Scientist: The surface this nanobody covers is a mostly helical patch on an Hpt domain-containing protein from Treponema phagedenis.

The target sequence is: MSMDKSTVLNASLALERLGGDTEIYDSLRKTFLEVYANDIEKSLKPVFSLPVSELFSDAEAAHVTHQLKGAALSIGAEKLGNLASEINNLLREQHTSTEQLIEQLTAMLNDLRKYYAQTRAALQA

The starting nanobody is: QVQLQESGGGLVQAGGSLRLSCAASGSISNIVYRGWYRQAPGKEREFVAAILKDGTLRYADSVKGRFTISRDNAKNTVYLQMNSLKPEDTAVYYCAVVLLLGGFRVYWGQGTQVTVSS

Here is the predicted structure of the unmutated complex.
Amino acid sequence: MSMDKSTVLNASLALERLGGDTEIYDSLRKTFLEVYANDIEKSLKPVFSLPVSELFSDAEAAHVTHQLKGAALSIGAEKLGNLASEINNLLREQHTSTEQLIEQLTAMLNDLRKYYAQTRAALQA
Amino acid sequence: QVQLQESGGGLVQAGGSLRLSCAASGSISNIVYRGWYRQAPGKEREFVAAILKDGTLRYADSVKGRFTISRDNAKNTVYLQMNSLKPEDTAVYYCAVVLLLGGFRVYWGQGTQVTVSS
């Protein structure tokens, strides 16, 4: 099984995980686009409505990144899902912020915006 | 977890009608997909109909115009109205539900037999 974290959208991997059911997969892709709308700041409000330093103690930020990880991986959005996983792990492991952690998370959130837009574009193609 | 109970199957003459129900219970928040599939003896399971969270309806070509999917969100129940039944509709009918939790999770019912005699 390929574990390539750089893949934007791996439809065949996602289909394999669903037992090959193309109708369910097509419906999940549509649902993903509805849940994770174009404006990431609205769909992931708990992550983008607070200063980065406050995210390390925020349970909702951890919750929505966990949900994004699972939803993205379910449809084969490997880059987005793996980055959401890394962000979620960081938030769960750290309860106070340091200058280094704030810089790290800021860079990861910038990448999250990019991967999110890439994923939406791939699902719409 | 999630339990799905299909009902409404049975024996019916060709041209007749049946209404299937699938009630979901347990940890059922955030259902994003409800669907019906069927499996005839010796054949692979095939898609019949689905209703998505936003109300979008999907049907297999073989049932369009004869079958109607609907839902009652207050009862967490999805229905399949089957009209103008044909012997080739004979199968075990399964409901499927997808929840968005920590990912998309697919749940299947136990199935209900529909038999259409000529």
């Amino acid at each position: 099984m390929s574990m390539d974290k750089s893949t934007v959208l791996n439809a065949s991997l996602a289909l394999e995980r669903l037992g090959g059911d193309t109708e369910i997969y097509d419906s999940l892709r549509k649902t993903f686009l509805e849940v994770y709308a174009n404006d990431i700041e609205k769909s992931l409000k708990p992550v983008f409505s607070l200063p980065v330093s406050e995210l390390f103690s925020d349970a909702e930020a951890a919750h929505v990144t966990h949900q994004l990880k699972g939803a993205a991986l379910s449809i084969g959005a490997e880059k987005l899902g793996n980055l959401a996983s890394e962000i979620n792990n960081l938030l769960r492991e750290q309860h106070t912020s340091t200058e280094q952690l704030i810089e790290q998370l800021t860079a990861m959130l910038n990448d999250l915006r990019k991967y999110y837009a890439q994923t939406r574009a791939a699902l719409q193609a | 977890q999630v339990q799905l109970q299909e009902s409404g199957g049975g024996l019916v003459q060709a041209g007749g009608s049946l209404r299937l129900s699938c009630a979901a219970s347990g940890s059922i928040s955030n259902i994003v997909y409800r669907g019906w599939y069927r499996q005839a003896p010796g054949k692979e399971r095939e898609f019949v109909a689905a209703i998505l969270k936003d109300g979008t309806l999907r049907y297999a070509d073989s049932v369009k115009g004869r079958f109607t999917i609907s839902r009652d969100n207050a009862k967490n129940t999805v229905y399949l109205q089957m009209n103008s039944l044909k012997p080739e509709d004979t199968a075990v009918y399964y409901c499927a539900v997808v929840l968005l939790l920590g990912g998309f999770r697919v749940y299947w019912g136990q199935g209900t037999q529909v038999t259409v005699s000529s």

How do the two meet?

Colleague: All structures and binding effects here come from computation, not measurement. Numbering runs sequentially along each chain, without an antibody scheme. The binder's CDR3 lies against the target's hydrophobic Ile24, Leu28, Ala71 and Ile75, CDR1 sits over Ser27 and Thr31, and CDR2 faces the charged Glu23, Lys30 and Glu34.

Scientist: What does L100S do in CDR3?

Colleague: It gives a poorer predicted binder. Leu100 packs against the target's Gln67, whereas with serine the complex cannot be placed reliably. A small polar side chain probably offers too little packing surface. We keep the starting sequence.

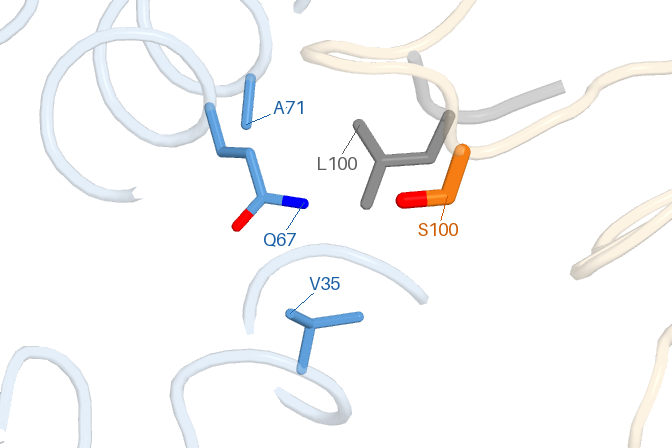
L100S near Val35, Gln67 and Ala71, with the old side chain gray, the new one orange and target residues blue. Here and below, any dashes link polar atoms that lie close in one sampled model; the discussion ignores those that don't recur across predictions.

Scientist: And L100F, at the same position?

Colleague: Computed binding goes up sharply. Where leucine meets Gln67, phenylalanine rests against the target's Thr31, Val35 and Ala71. The broad ring seems to suit this largely nonpolar patch, though contacts elsewhere also shift. This variant becomes the working design.

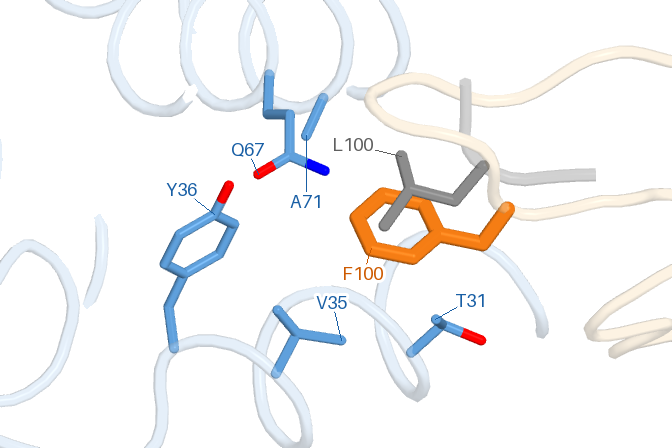
L100F with the target's Thr31, Val35, Tyr36, Gln67 and Ala71.

Scientist: How does L52R fare in CDR2?

Colleague: It is expected to hurt badly, so Leu52 stays. Leucine packs against the target's Lys30. Arginine keeps that contact and forms a salt bridge with Glu34, but also brings its positive charge close to the lysine's. Repulsion, or the cost of partly burying a charge, may outweigh the new bridge.

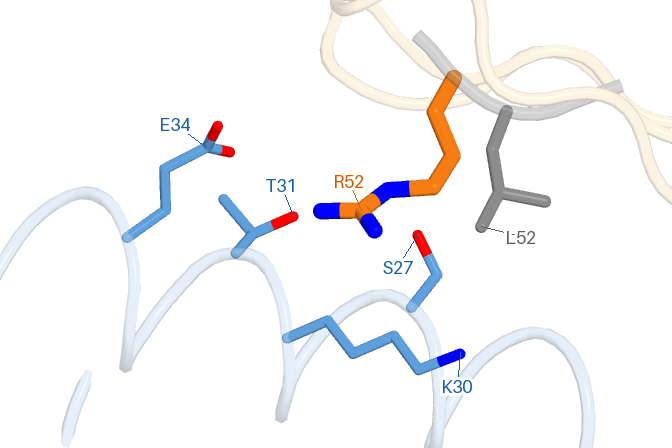
L52R beside the target's Ser27, Lys30, Thr31 and Glu34.

Scientist: What about Y33G in CDR1?

Colleague: That variant is a much poorer predicted binder. Tyr33 lies across the target's Glu23, Ile24 and Ser27, and with glycine no dependable binding arrangement emerges. Removing the ring presumably leaves a gap against that helix.

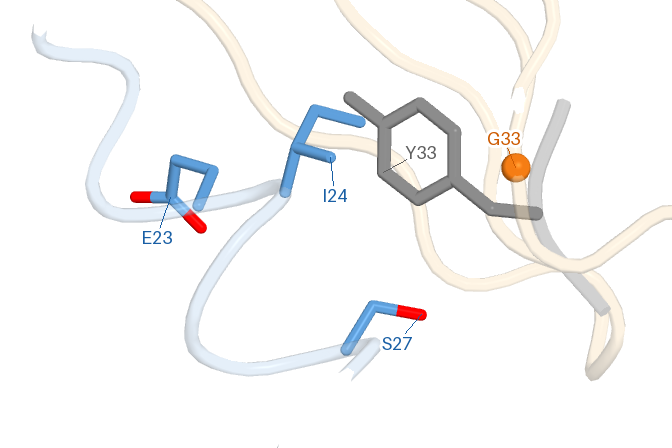
Y33G opposite the target's Glu23, Ile24 and Ser27.

Scientist: What happens with V106F in CDR3?

Colleague: It is predicted to be tolerated, with no clear change. Valine touches the target's Ile24, and phenylalanine reaches Leu18 and Leu28 as well. Elsewhere, the binder's Arg58 gains a salt bridge with the target's Asp26 but approaches the like-charged Lys30. There appears to be room for a ring, yet more contact brings no evident benefit, and the working design keeps valine.

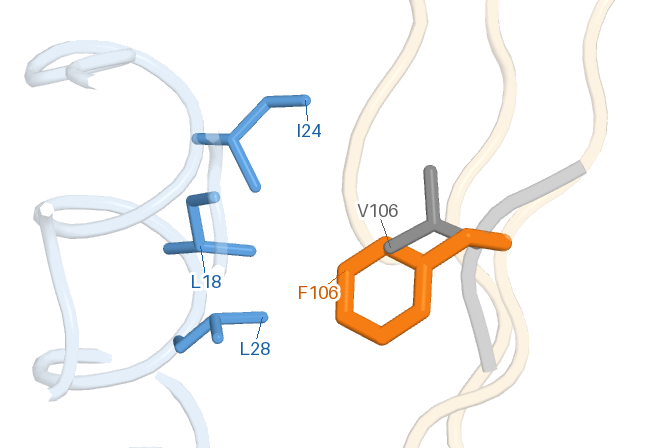
V106F with the target's Leu18, Ile24 and Leu28.

Scientist: Back in CDR1, what does Y33N do?

Colleague: Computed binding drops steeply. The tyrosine's packing on the target's Glu23, Ile24 and Ser27 gives way to an uncertain placement of the binder. Asparagine can form hydrogen bonds, but it is short, so polarity alone seems no replacement for the ring.

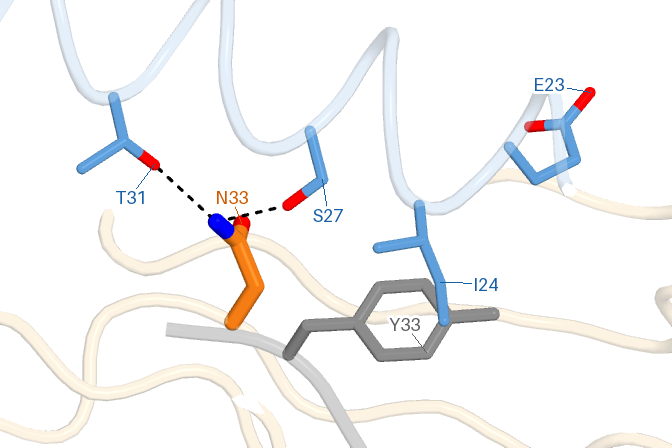
Y33N near the target's Glu23, Ile24, Ser27 and Thr31.

Scientist: And R58I in CDR2?

Colleague: That is predicted to be very damaging. Arg58 forms a salt bridge with the target's Glu23, and the isoleucine variant has no convincing docked structure. A shorter, branched hydrocarbon probably suits this charged edge poorly, so arginine remains.

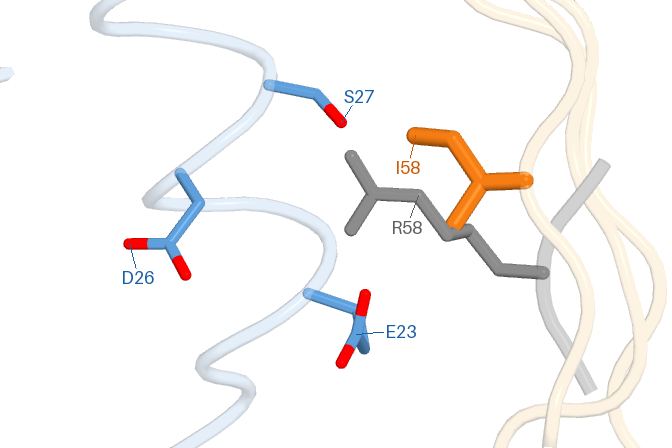
R58I facing the target's Glu23, Asp26 and Ser27.

Scientist: How does F104I turn out in CDR3?

Colleague: It makes a far poorer predicted binder. Phe104 nestles among the target's Leu28, Thr31, Ala71 and Ser74. Isoleucine retains Leu28 and Ser74 and picks up Leu18, but loses Thr31 and Ala71. It seems unable to span the space between the helices as the ring does.

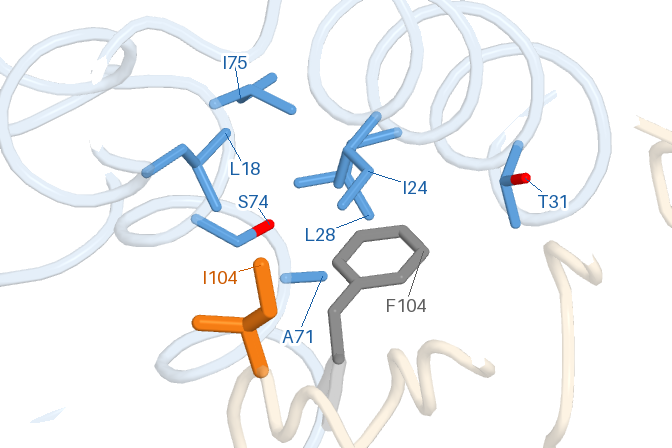
F104I among the target's Leu18, Ile24, Leu28, Thr31, Ala71, Ser74 and Ile75.

Scientist: What about F104L?

Colleague: Leucine is also expected to hurt a great deal. In place of the ring's contacts with the target's Leu28, Thr31, Ala71 and Ser74, there is no trustworthy interface to read. Both replacements are hydrophobic, which suggests that size and flat shape matter here. Phe104 stays.

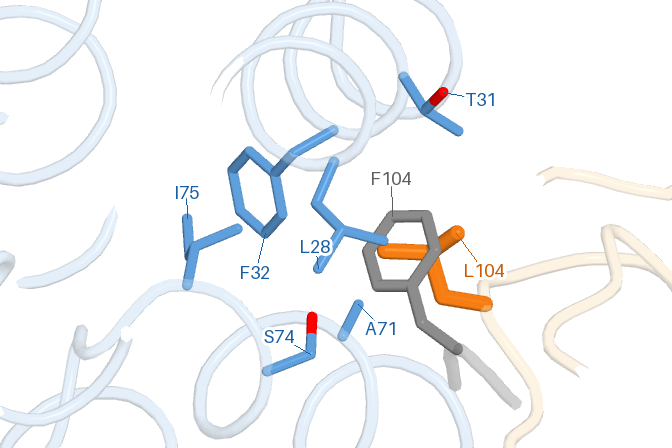
F104L among the target's Leu28, Thr31, Phe32, Ala71, Ser74 and Ile75.

Scientist: What is the effect of D54G in CDR2?

Colleague: Computed binding goes down a long way. Asp54 forms a salt bridge with the target's Lys30 while sitting near the like-charged Glu34. Glycine only grazes Glu34, and the binder's framework Tyr37 loses its hydrogen bond and packing with the target's Asp21. The contacts don't single out a cause, but glycine offers no polar side chain and may loosen the loop. The working design is unchanged.

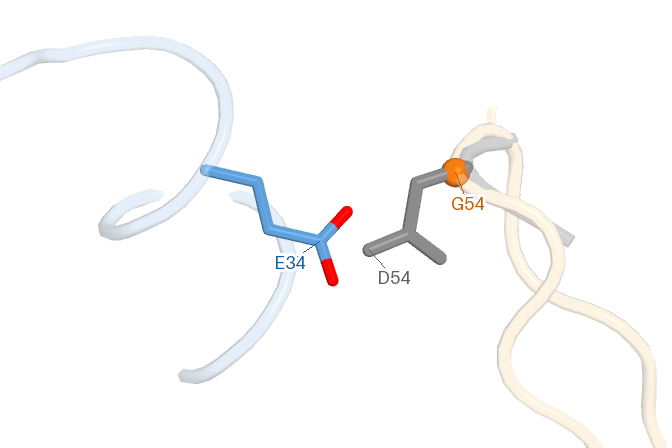
D54G near the target's Glu34, with the old binder laid onto the new pose.

Scientist: And F100E in CDR3?

Colleague: It is predicted to be severely damaging. Phe100 covers the target's Thr31, Val35 and Ala71, while glutamate leaves the binder's position unresolved. Burying a negative charge on that patch is likely costly, and the result agrees with serine's at this position.

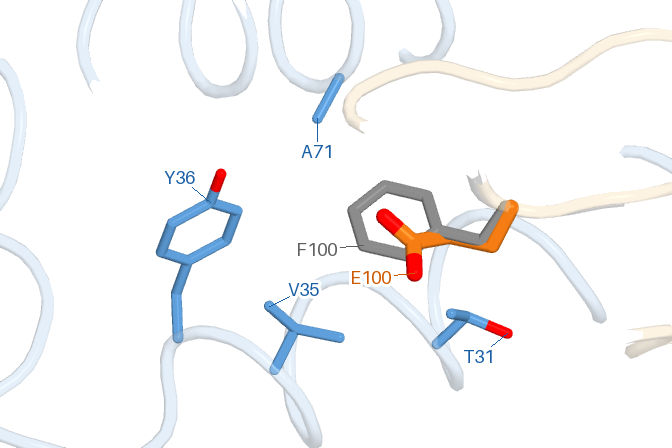
F100E near the target's Thr31, Val35, Tyr36 and Ala71, with the variant laid onto the earlier design's pose.

Scientist: What does L52F do in CDR2?

Colleague: It is expected to help. Leucine packs only on the target's Lys30, whereas phenylalanine also covers Asp26 and Ser27. The binder's Arg58 gains a salt bridge with Asp26, though it also nears Lys30. An uncharged ring can plausibly lie along the hydrocarbon part of the lysine without the repulsion arginine brings. Phe52 joins Phe100 in the working design.

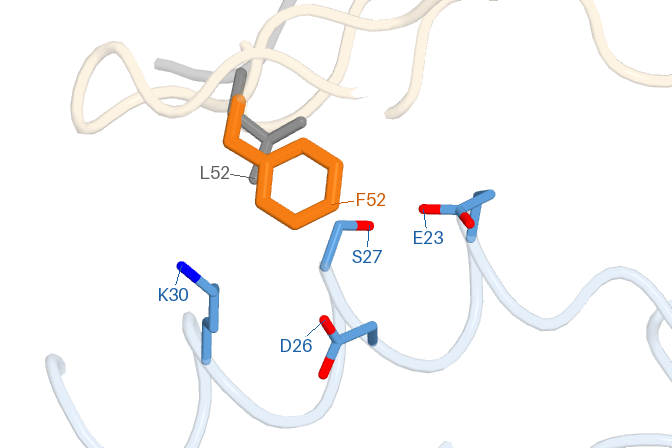
L52F with the target's Glu23, Asp26, Ser27 and Lys30.

Scientist: How about Y33R in CDR1?

Colleague: Computed binding falls heavily. Tyrosine packs on the target's Glu23, Ile24 and Ser27, and arginine yields no well-defined complex, despite the acidic residue nearby. Taken with glycine and asparagine, this suggests a need for the ring's shape that a long, flexible side chain cannot meet.

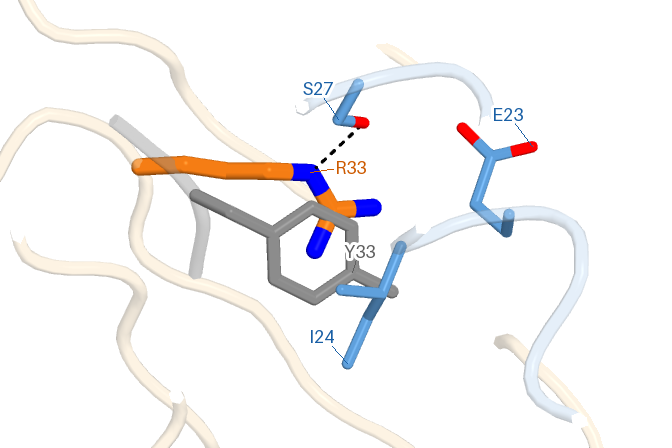
Y33R opposite the target's Glu23, Ile24 and Ser27.

Scientist: What comes of L101I in CDR3?

Colleague: Computed binding is essentially unchanged. Neither leucine nor isoleucine makes lasting contact with the target, so exchanging these similar side chains probably leaves the interface alone. We keep Leu101.

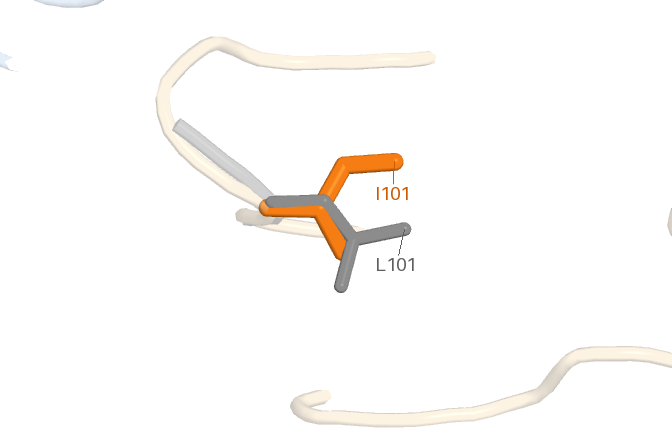
L101I, with no target residue close enough to be drawn.

Scientist: And V98I, in the same loop?

Colleague: The variant is a much poorer predicted binder. Val98 packs on the target's Ile24, while isoleucine meets Ser27, Leu28 and Thr31 instead. The binder's Val32 loses the target's Thr31, and its Tyr33 loses Glu23 and Ile24 while gaining a hydrogen bond to Ser27. One extra carbon may be enough to push neighbouring residues out of place, so valine stays.

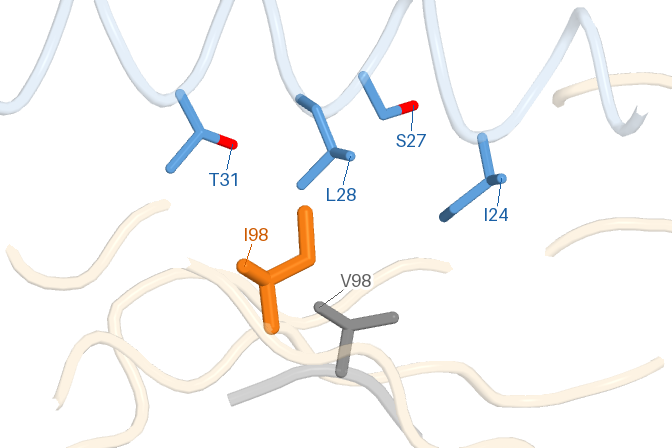
V98I with the target's Ile24, Ser27, Leu28 and Thr31.

Scientist: What does D54S do in CDR2?

Colleague: Serine is predicted to be advantageous. The aspartate's salt bridge with the target's Lys30 is replaced by a hydrogen bond to Glu34, so that bridge appears dispensable. Unlike glycine, serine offers a hydroxyl, and unlike aspartate, it brings no negative charge toward the glutamate. The wider interface shifts too: the binder's Val32 gains the target's Val35, and its Tyr33 hydrogen-bonds to Ser27 while leaving Glu23 and Ile24. The new bond at Ser54 may therefore be only part of the reason. The working design takes this substitution.

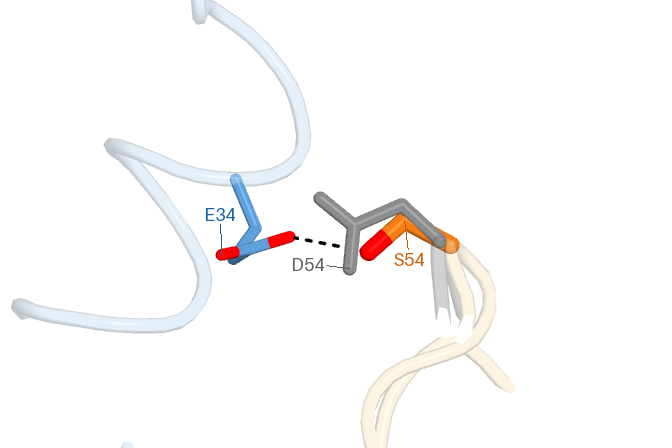
D54S near the target's Glu34, with the old binder laid onto the new pose.

Scientist: How does G103Y fare in CDR3?

Colleague: It is expected to hurt greatly. Gly103 just brushes the target's Gly70, Ala71 and Ser74, and with tyrosine the binder finds no credible placement. The loop probably passes too close to the helix for a bulky ring, or needs a backbone shape that glycine allows. Glycine is retained.

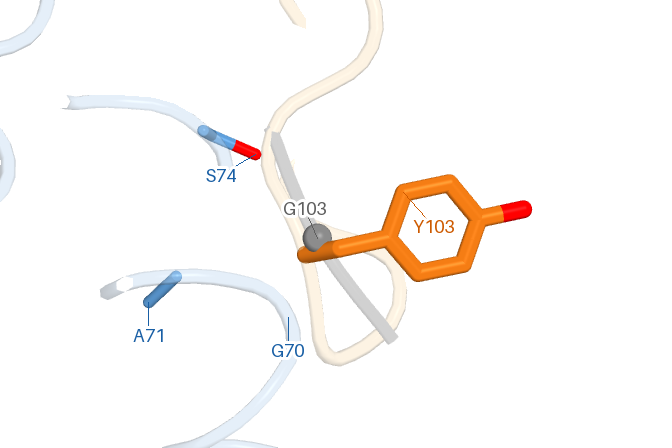
G103Y against the target's Gly70, Ala71 and Ser74.

Scientist: Which design comes out best overall?

Colleague: The one carrying L100F, L52F and D54S. It is a far better predicted binder than the start, and its interface is modelled with confidence.

Its sequence is: QVQLQESGGGLVQAGGSLRLSCAASGSISNIVYRGWYRQAPGKEREFVAAIFKSGTLRYADSVKGRFTISRDNAKNTVYLQMNSLKPEDTAVYYCAVVLFLGGFRVYWGQGTQVTVSS

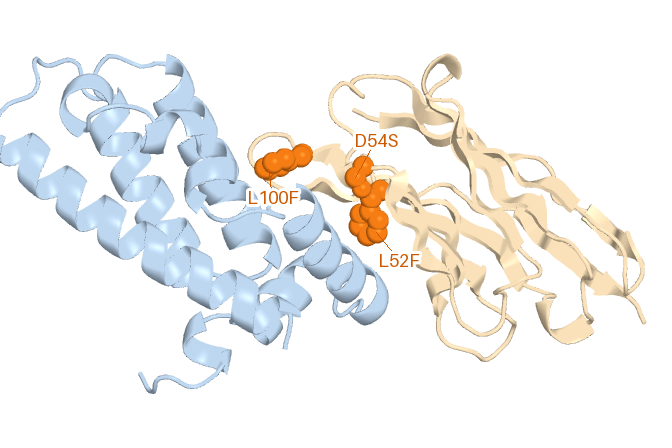
The whole final complex, with the target pale blue, the binder pale orange and side chains that differ from the start as orange spheres.

Scientist: So what does this target want from a binder?

Colleague: The predictions favor aromatic rings in CDR3 over the nonpolar surface between the helices. In the final model, the binder's Phe100 covers the target's Val35, Tyr36, Gln67 and Ala71. Its Phe104 sits among the target's Leu28, Thr31, Phe32, Val35, Ala71, Ser74 and Ile75, with a backbone hydrogen bond to Ser74. They also favor the binder's Tyr33 against the target's Ser27.

Along the target's Lys30 and Glu34, they favor an uncharged ring at binder position 52 and a small hydrogen-bond donor at 54. Arginine is preferred to isoleucine at 58, although it ends up packing on Lys30 without its earlier salt bridges. Binder positions 101 and 106 tolerate the hydrophobic replacements tried, without gain.

The predictions argue against serine or glutamate at binder position 100, aliphatic replacements at 104, losing the ring at 33, positive charge at 52 and glycine at 54. They also disfavor added bulk at the binder's Val98 and Gly103, where the small side chain and the bare backbone seem to fit best.